Designing a minibinder against a Methanobrevibacter millerae TPR protein

The surface covered by the binder was mostly helical, with exposed aromatic and aliphatic side chains lying among several acidic ones. It belonged to a TPR repeat-containing protein from Methanobrevibacter millerae, of which the sequence here may be a single domain. The binder was a helical protein of 79 residues.

Target sequence: MSCGGSYSYSCDDEEDDDSYAPSDEPMPIELSNEAWNLYLDFKENLALIKINEALEHNDKDYNNWNRKAIILEALNRYAESEECYD

Starting binder: SRRGRLIMRKIRKMMLAAKESKSPEEKKMYQDLKNNPKLEQVVAILAANPELGDKLIELIDKKDYKAAFNLIMKIAEDN

Modelled complex:
Amino acid sequence: MSCGGSYSYSCDDEEDDDSYAPSDEPMPIELSNEAWNLYLDFKENLALIKINEALEHNDKDYNNWNRKAIILEALNRYAESEECYD
Amino acid sequence: SRRGRLIMRKIRKMMLAAKESKSPEEKKMYQDLKNNPKLEQVVAILAANPELGDKLIELIDKKDYKAAFNLIMKIAEDN
Repeated sequence: MSCGGSYSYSCDDEEDDDSYAPSDEPMPIELSNEAWNLYLDFKENLALIKINEALEHNDKDYNNWNRKAIILEALNRYAESEECYD
Repeated sequence: SRRGRLIMRKIRKMMLAAKESKSPEEKKMYQDLKNNPKLEQVVAILAANPELGDKLIELIDKKDYKAAFNLIMKIAEDN
């Protein structure tokens, strides 16, 4: 049996920890698509949370910034929306 | 683009009406639009083609949602 060897723990970095199953970590494109589906489902606040998560993983993807700007516009947060194009 | 955002705003108005409709047919239109992976591409094409974009806006403004849906899906199929 996996005595102390259960997979959990880890602060993420530093070492090759046996922490969590890496396959559970969502890819940026999966987070972005989830955000878009939430936006189309009129759940804009949740969509914003998810697109921000996608941008935390990859802040160089113009598509995600464009999607964030669209979500913010739907929330009537126009100044923040314009900042996404900076 | 500003025109792309206008077109998306119009499509979302139609999608909300379809989502809230009691008609199973209109609810299916909403689901089909929501689940279409080409929706963003269709918006870009409509923004870049004033004749098609203006047609869509006109259809949505006069609440001809079936015609608007058919136009969107036709463009998605063609691209």

All structures and binding changes here were computed, not measured, and reflect how a predictive model rated each variant's interface.

At the start, the binder's first helix ran from Arg5 and Arg9, beside the target's Glu73, to Leu16 and Lys19, against the target's loop residue Phe42. Its second and third helices met the target's Trp36, Leu40, Asp41 and Arg67. Each variant was made from, and compared with, the best design up to that point, called the parent sequence.

1. The thing to know about valine in place of Arg12 and valine in place of Glu40 is that together they were predicted to weaken binding greatly. No reliable complex emerged. Arg12 had hydrogen-bonded to the backbone of the target's Tyr39, packed against Tyr39 and Phe42, and formed a salt bridge with Glu44. The binder's Glu40 had touched the target's Trp36 and paired with Arg67. Valine's short, nonpolar side chain could supply none of those polar bonds. The parent sequence was kept.

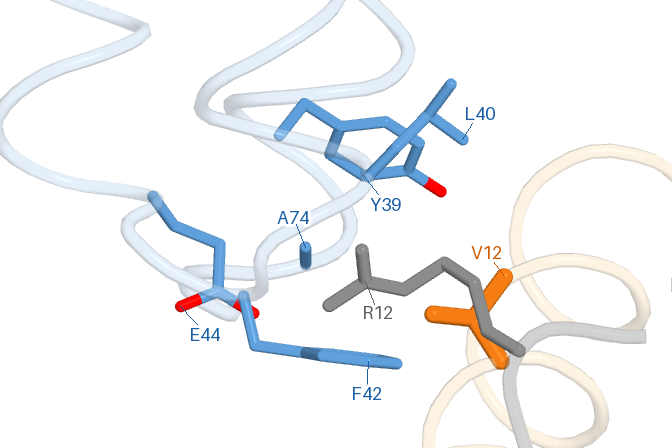
Valine in place of Arg12 near the target's Tyr39, Phe42 and Glu44, with the old side chain gray, the new one orange and target residues blue. Each close-up shows one of several predicted models, with close polar atoms joined by dashes; a bond that most other predictions lack is treated as absent in the text.

2. Leucine in place of Met8, glutamate in place of Lys34 and aspartate in place of Glu40 made a strongly affinity-reducing set in the prediction. The model could not place this binder with confidence, and the parent sequence stood. Met8 had rested on the target's Tyr39, and Lys34 on its Leu40 and Asp41. Glutamate may have been repelled by Asp41, and the shorter aspartate may have fallen short of the target's Arg67, but neither effect was isolated.

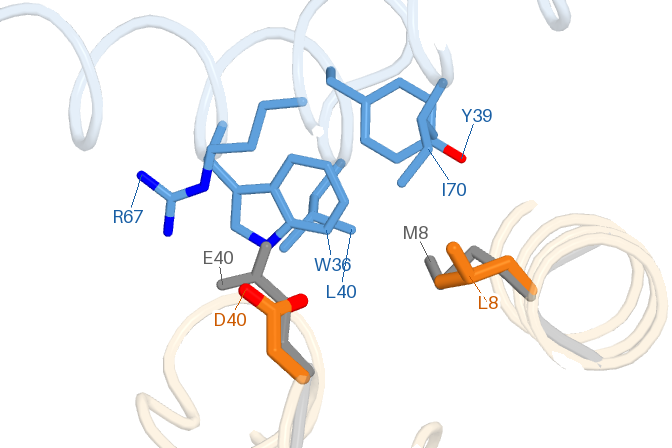
Aspartate in place of Glu40 and leucine in place of Met8, laid onto the parent's pose near the target's Trp36, Tyr39 and Arg67.

3. With serine in place of Lys22 and aspartate in place of Glu51, the predicted verdict for binding was essentially no change. Neither position, one in a loop and one in the fourth helix, engaged the target steadily before or after, which probably explained the tolerance. Neither substitution was carried forward.

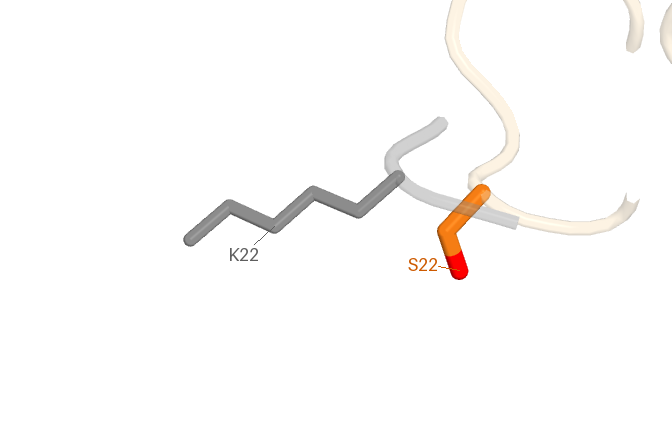
Serine in place of Lys22, with no target residue near enough to be drawn.

4. Given phenylalanine in place of Arg5 and phenylalanine in place of Leu39, the binder was predicted to be a tighter partner. Position 5 gave up a salt bridge to the target's Glu73 and a hydrogen bond to Tyr85, and its new ring lay against Ala69, Ile70 and Glu73. Position 39 still packed against the target's Leu40, while the binder's Lys19 gained a salt bridge to Asp41. Covering nonpolar surface may have repaid the lost polar bonds. This variant became the parent sequence.

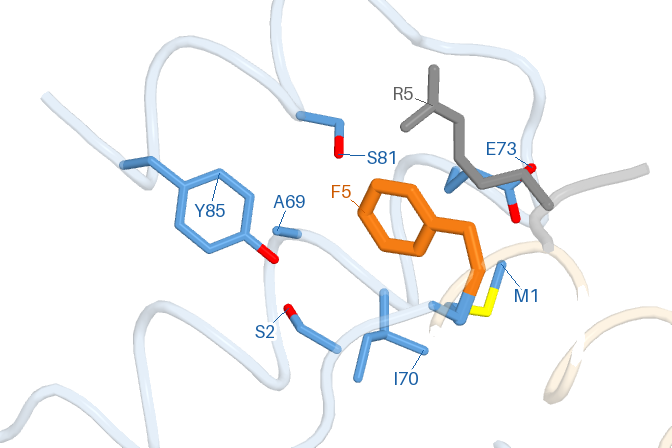
Phenylalanine in place of Arg5, with the target's Ala69, Ile70, Glu73 and Tyr85.

5. The variant with phenylalanine in place of Met8 and isoleucine in place of Arg12 was predicted to bind far worse. It had no dependable pose and was dropped. Flexible Met8 had fitted against the target's Trp36 and Tyr39, where a rigid ring may have been awkward. Isoleucine, like valine earlier, had no side-chain donor to replace Arg12's hydrogen bond to the target's backbone.

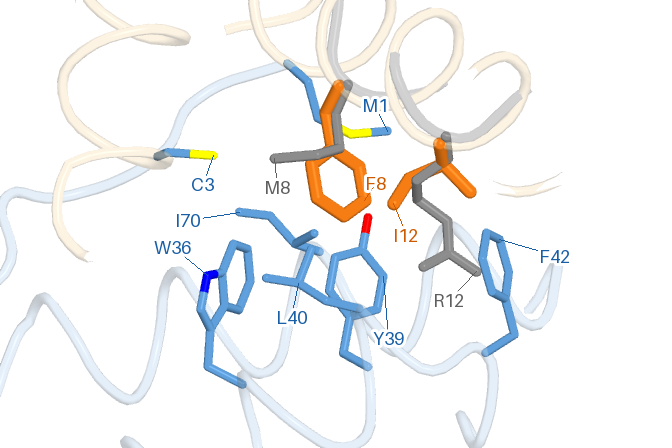
Isoleucine in place of Arg12 and phenylalanine in place of Met8, laid onto the parent's pose near the target's Trp36, Tyr39 and Phe42.

6. With arginine in place of Phe5, glutamine in place of Leu16 and leucine in place of Ile72, the binder ended up much weaker in the prediction. No trustworthy pose was found, so the parent sequence stayed. Leu16 had packed against the target's Phe42, whereas Ile72, in the fifth helix, had made no lasting target contact. Since arginine had already worked at position 5 in the starting binder, it was unlikely to be the whole cause.

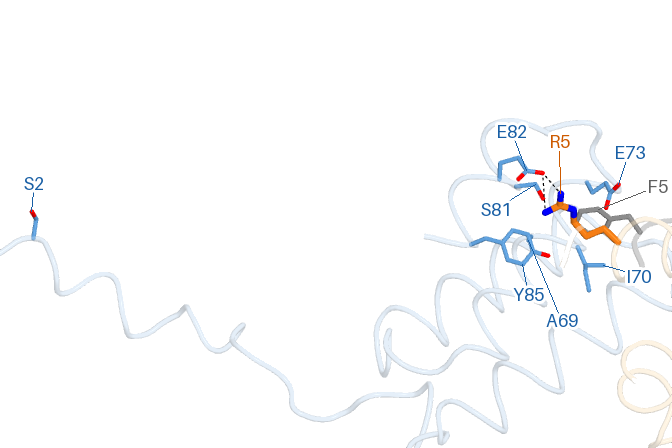
Arginine in place of Phe5, with the target's Ala69, Glu73, Glu82 and Tyr85.

7. Aspartate in place of Gly4, phenylalanine in place of Leu6 and asparagine in place of Lys19 together weakened the predicted interaction sharply. Positions 4 and 6 stayed clear of the target. Lys19 had bonded to both the backbone and the carboxylate of the target's Asp41 and leaned on Phe42, but the shorter, neutral asparagine held neither residue. The binder shifted, its Arg12 and Lys34 picking up the target's Leu40 and Asn37 while its Phe5 left Ala69 and its Arg9 lost the bridge to Glu73. The variant was discarded.

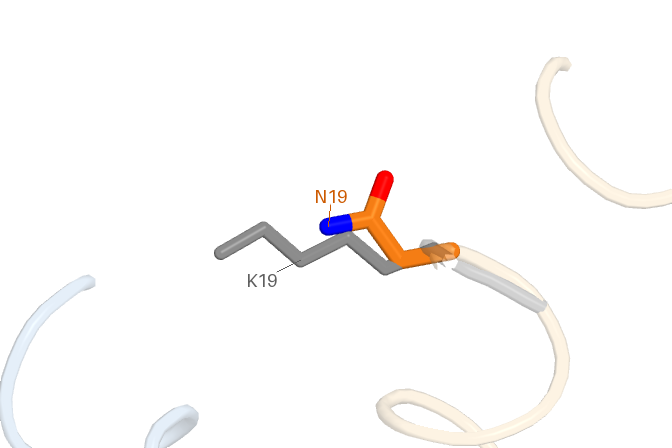
Asparagine in place of Lys19, with the old binder laid onto the new pose and no target residue close enough to draw.

8. Lysine in place of Leu16, with leucine in place of Phe39, was an affinity-enhancing change in the model. Position 16 still packed against the target's Phe42, and position 39, back to its original residue, still met the target's Leu40, so the contacts did not explain the gain. Lysine could plausibly lay its methylene groups on a ring while offering positive charge to an acidic target. Both substitutions passed into the new parent sequence.

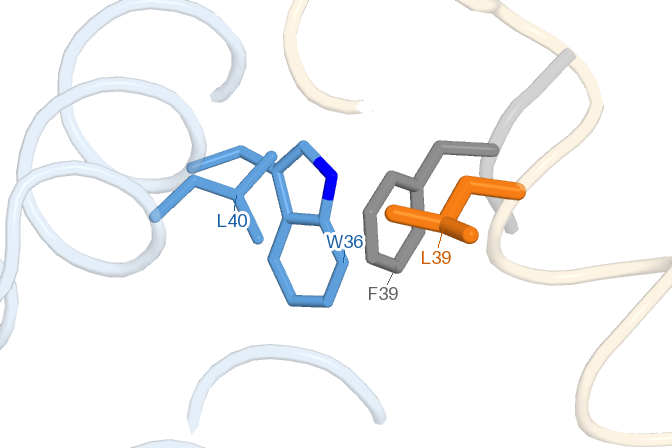
Leucine in place of Phe39, beside the target's Trp36 and Leu40.

9. When valine in place of Met8, asparagine in place of Lys16 and lysine in place of Glu40 were introduced, the predicted verdict was severe impairment. The binder had no well-defined pose. The first two substitutions shortened side chains that had reached the target's Tyr39 and Phe42. The third put a positive charge where glutamate had paired with the target's Arg67, a likely source of repulsion. The parent sequence was retained.

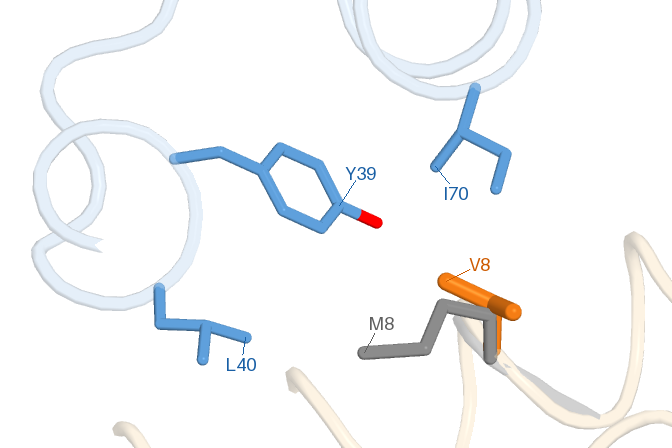
Valine in place of Met8, laid onto the parent's pose near the target's Tyr39, Leu40 and Ile70.

10. Histidine in place of Lys16 and histidine in place of Lys34 gave the target a far looser predicted partner. Both rings found neighbors, His16 at the target's Phe42 and His34 at Asn37 and Leu40. However, the binder's Lys19 came off Phe42, and its Tyr30 lost a hydrogen bond to the backbone of the target's Leu40. Those indirect losses, or the reduced positive charge, may have been responsible. Neither histidine was kept.

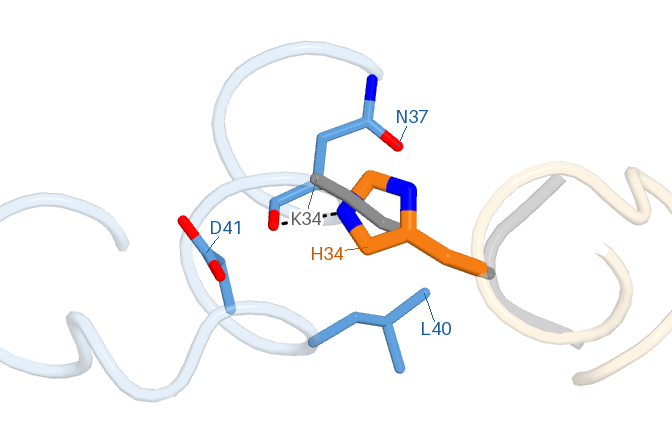
Histidine in place of Lys34, near the target's Asn37, Leu40 and Asp41.

11. The variant carrying histidine in place of Phe5, glutamine in place of Arg9 and alanine in place of Lys34 was expected to bind much worse. His5 kept the ring's packing and added hydrogen bonds to the target's Glu73 and Tyr85. But Gln9 could not maintain the salt bridge to Glu73, and Ala34 only grazed the target's Asn37 and Leu40. Losing two long, positive side chains apparently outweighed any benefit, and the parent sequence remained.

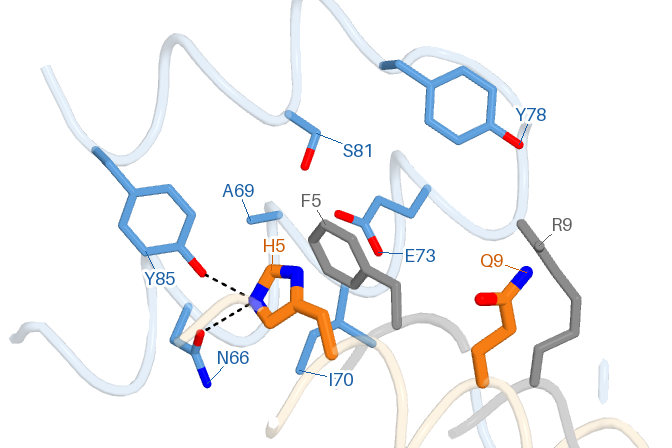
Histidine in place of Phe5 and glutamine in place of Arg9, near the target's Ala69, Ile70, Glu73 and Tyr85.

12. Swapping in glycine in place of Arg9, isoleucine in place of Met15 and glutamate in place of Lys16 left a much weaker predicted binder. The bridge to the target's Glu73 vanished, and Ile15 scarcely reached the target's Leu40, on which methionine had packed. Glu16 still touched Phe42, but brought negative charge to an acidic region. Although the binder's Arg12 gained contact with Leu40, its Lys19 left Phe42 and its Tyr30 lost hydrogen bonds to Leu40 and Asp41. The substitutions went no further.

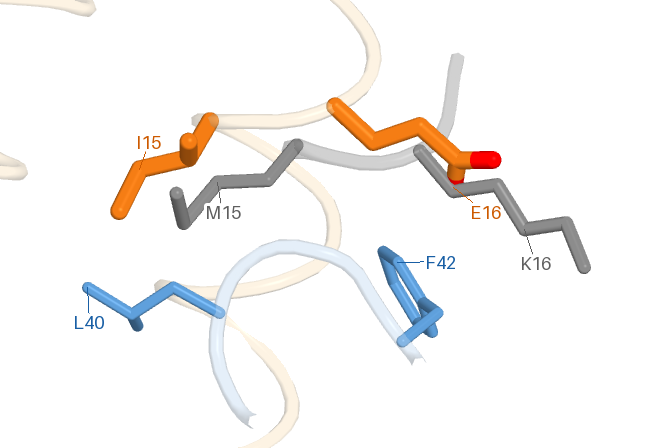
Isoleucine in place of Met15 and glutamate in place of Lys16, with the target's Leu40 and Phe42.

13. Glycine in place of Arg9, paired with histidine in place of Leu39, was predicted to weaken the interaction considerably. The salt bridge to the target's Glu73 again disappeared, and glycine may also have loosened the helix. His39 traded the target's Leu40 for packing and a hydrogen bond with Trp36. The binder's Lys34 and Tyr30 also lost contacts with Leu40, and its Lys19 with Phe42, suggesting that this patch had loosened as a whole. The parent sequence was unchanged.

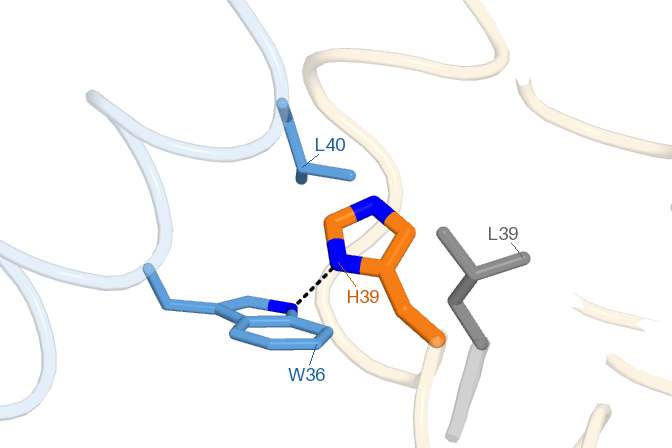
Histidine in place of Leu39, beside the target's Trp36 and Leu40.

14. Proline in place of Arg12 and proline in place of Lys34 formed a heavily affinity-reducing pair in the calculation. No credible complex was obtained, and the pair was rejected. Both positions lay in helices, which proline tends to disrupt because it lacks a backbone amide hydrogen. The substitutions also removed the side chains that had engaged the target's Tyr39, Leu40, Phe42 and Glu44.

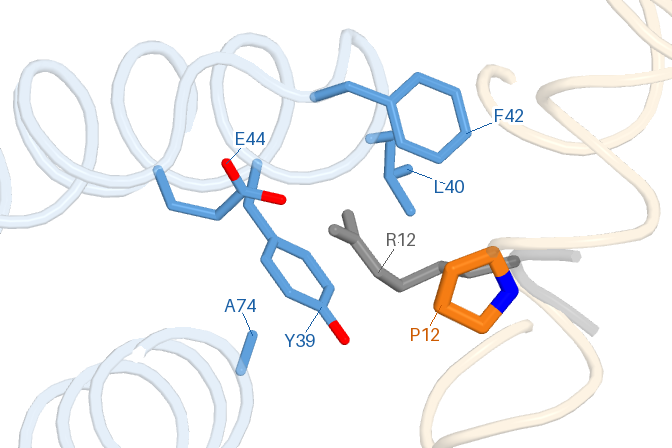
Proline in place of Arg12, laid onto the parent's pose near the target's Tyr39, Phe42 and Glu44.

15. For glutamate in place of Lys16 with arginine in place of Lys19, the computed verdict was major impairment. Glu16 stayed on the target's Phe42, but Arg19 only brushed Asp41, where lysine had made a salt bridge and a backbone hydrogen bond. The binder's Phe5 also slipped from the target's Ala69 and Tyr85, and its Tyr30 lost the bond to Leu40. Arginine may have fitted poorly, or the neighboring glutamate may have drawn it away. The parent sequence was kept.

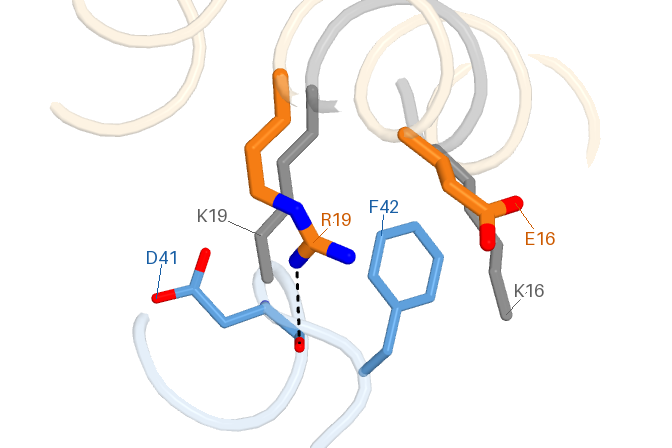
Arginine in place of Lys19 and glutamate in place of Lys16, near the target's Asp41 and Phe42.

16. With isoleucine in place of Met8 and lysine in place of Arg9, the binder was modelled as a much looser partner. Ile8 touched the target's Trp36 as well as Tyr39, and the binder's Arg12 picked up Leu40. Yet Lys9 made no stable contact, suggesting that the target's Glu73 called for arginine's longer reach and forked head as well as its charge. The binder's Phe5 also left Ala69 and Tyr85, and its Lys19 left Phe42. Neither substitution was adopted.

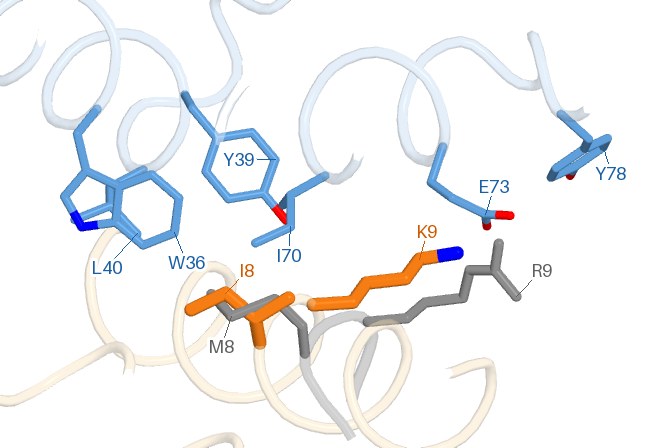
Isoleucine in place of Met8 and lysine in place of Arg9, near the target's Trp36, Tyr39 and Glu73.

17. The variant with glutamate in place of Phe5 and tryptophan in place of Lys16 bound far worse in the prediction. Glu5 hydrogen-bonded to the target's Tyr85, but gave up Ala69 and Ile70 and sat close to the negative Glu73 and Glu82, which probably repelled it. Trp16 packed against the target's Phe42, as did the binder's Met15, while its Lys19 lost the salt bridge to Asp41. The parent sequence stood.

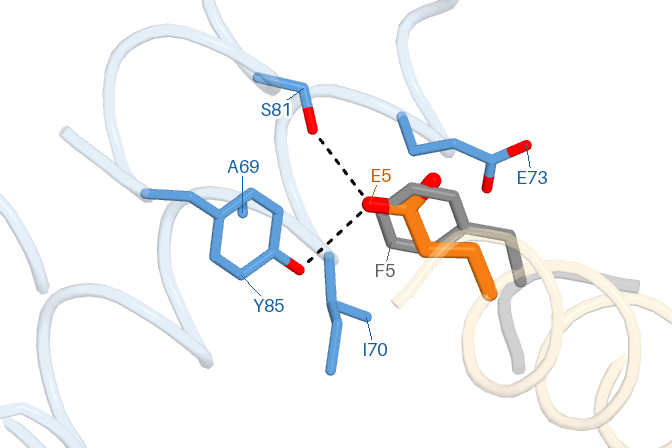
Glutamate in place of Phe5, with the target's Ala69, Ile70, Glu73 and Tyr85.

18. With arginine in place of Phe5, histidine in place of Arg12 and glutamate in place of Pro24, the binder ended up stronger in the prediction. Arg5 bridged the target's Glu73 and Glu82, hydrogen-bonded to Tyr85 and still packed on Ala69. His12 gave up the salt bridge to the target's Glu44, but packed against Tyr39, Phe42 and Glu44 and kept the bond to Tyr39's backbone, which valine, isoleucine and proline side chains could not have made. Position 24 remained away from the target. The binder's Met8 gained contact with the target's Ile70, and its Tyr30 with Phe42. No single substitution could be credited, and all three were carried forward.

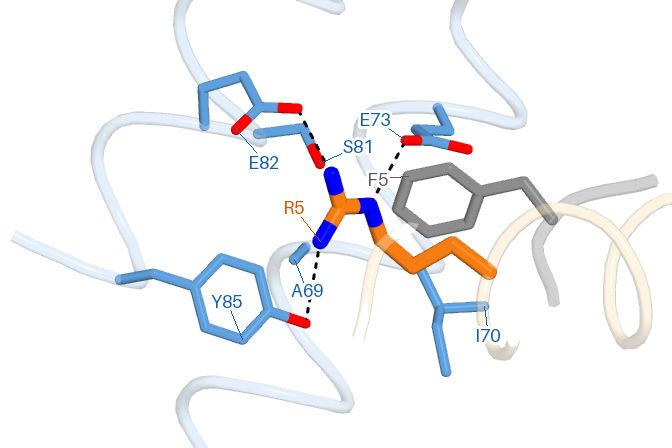
Arginine in place of Phe5, among the target's Ala69, Glu73, Glu82 and Tyr85.

Variant 18 was the best design overall, with a confidently modelled interface and predicted binding far better than at the start. Since positions 5 and 39 had reverted, it differed from the starting binder only by histidine in place of Arg12, lysine in place of Leu16 and glutamate in place of Pro24.

Final binder: SRRGRLIMRKIHKMMKAAKESKSEEEKKMYQDLKNNPKLEQVVAILAANPELGDKLIELIDKKDYKAAFNLIMKIAEDN

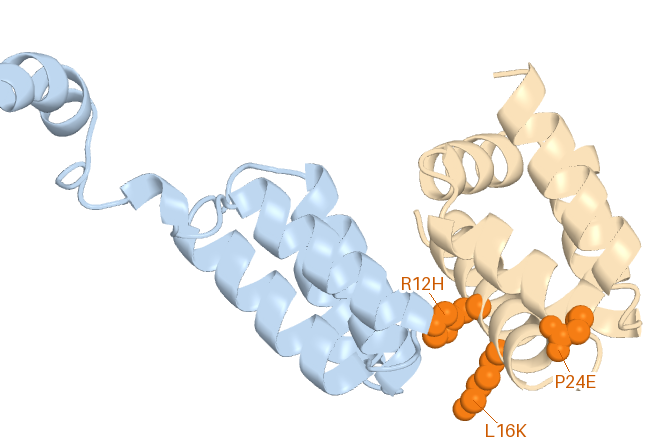
The whole final complex, with the target pale blue, the binder pale orange and side chains that differ from the start shown as orange spheres.

Because substitutions always came in groups, this target's preferences remained inferences. Facing its Glu73, Glu82 and Tyr85, the predictions favored arginine at binder positions 5 and 9, supported by Arg2, although phenylalanine also served at 5. Against its Tyr39 and Phe42, they favored a flexible methionine at 8 and, at 12, histidine or arginine, able both to pack and to donate a hydrogen bond to the backbone.

Around the target's Leu40, Asp41 and Phe42, the predictions favored the binder's Met15 and Leu39 for nonpolar packing, long lysines at 16, 19 and 34, and Tyr30 for its hydrogen bonds. The binder's Glu40 supplied a well-placed negative charge for the target's Arg67. The features to avoid, judging from the weaker predicted variants, were acids at binder positions 5, 16 and 34, positive charge at 40, shortened side chains at 9, 19 and 40, beta-branched residues at 8, 12 and 15, and proline or glycine at helical contact positions.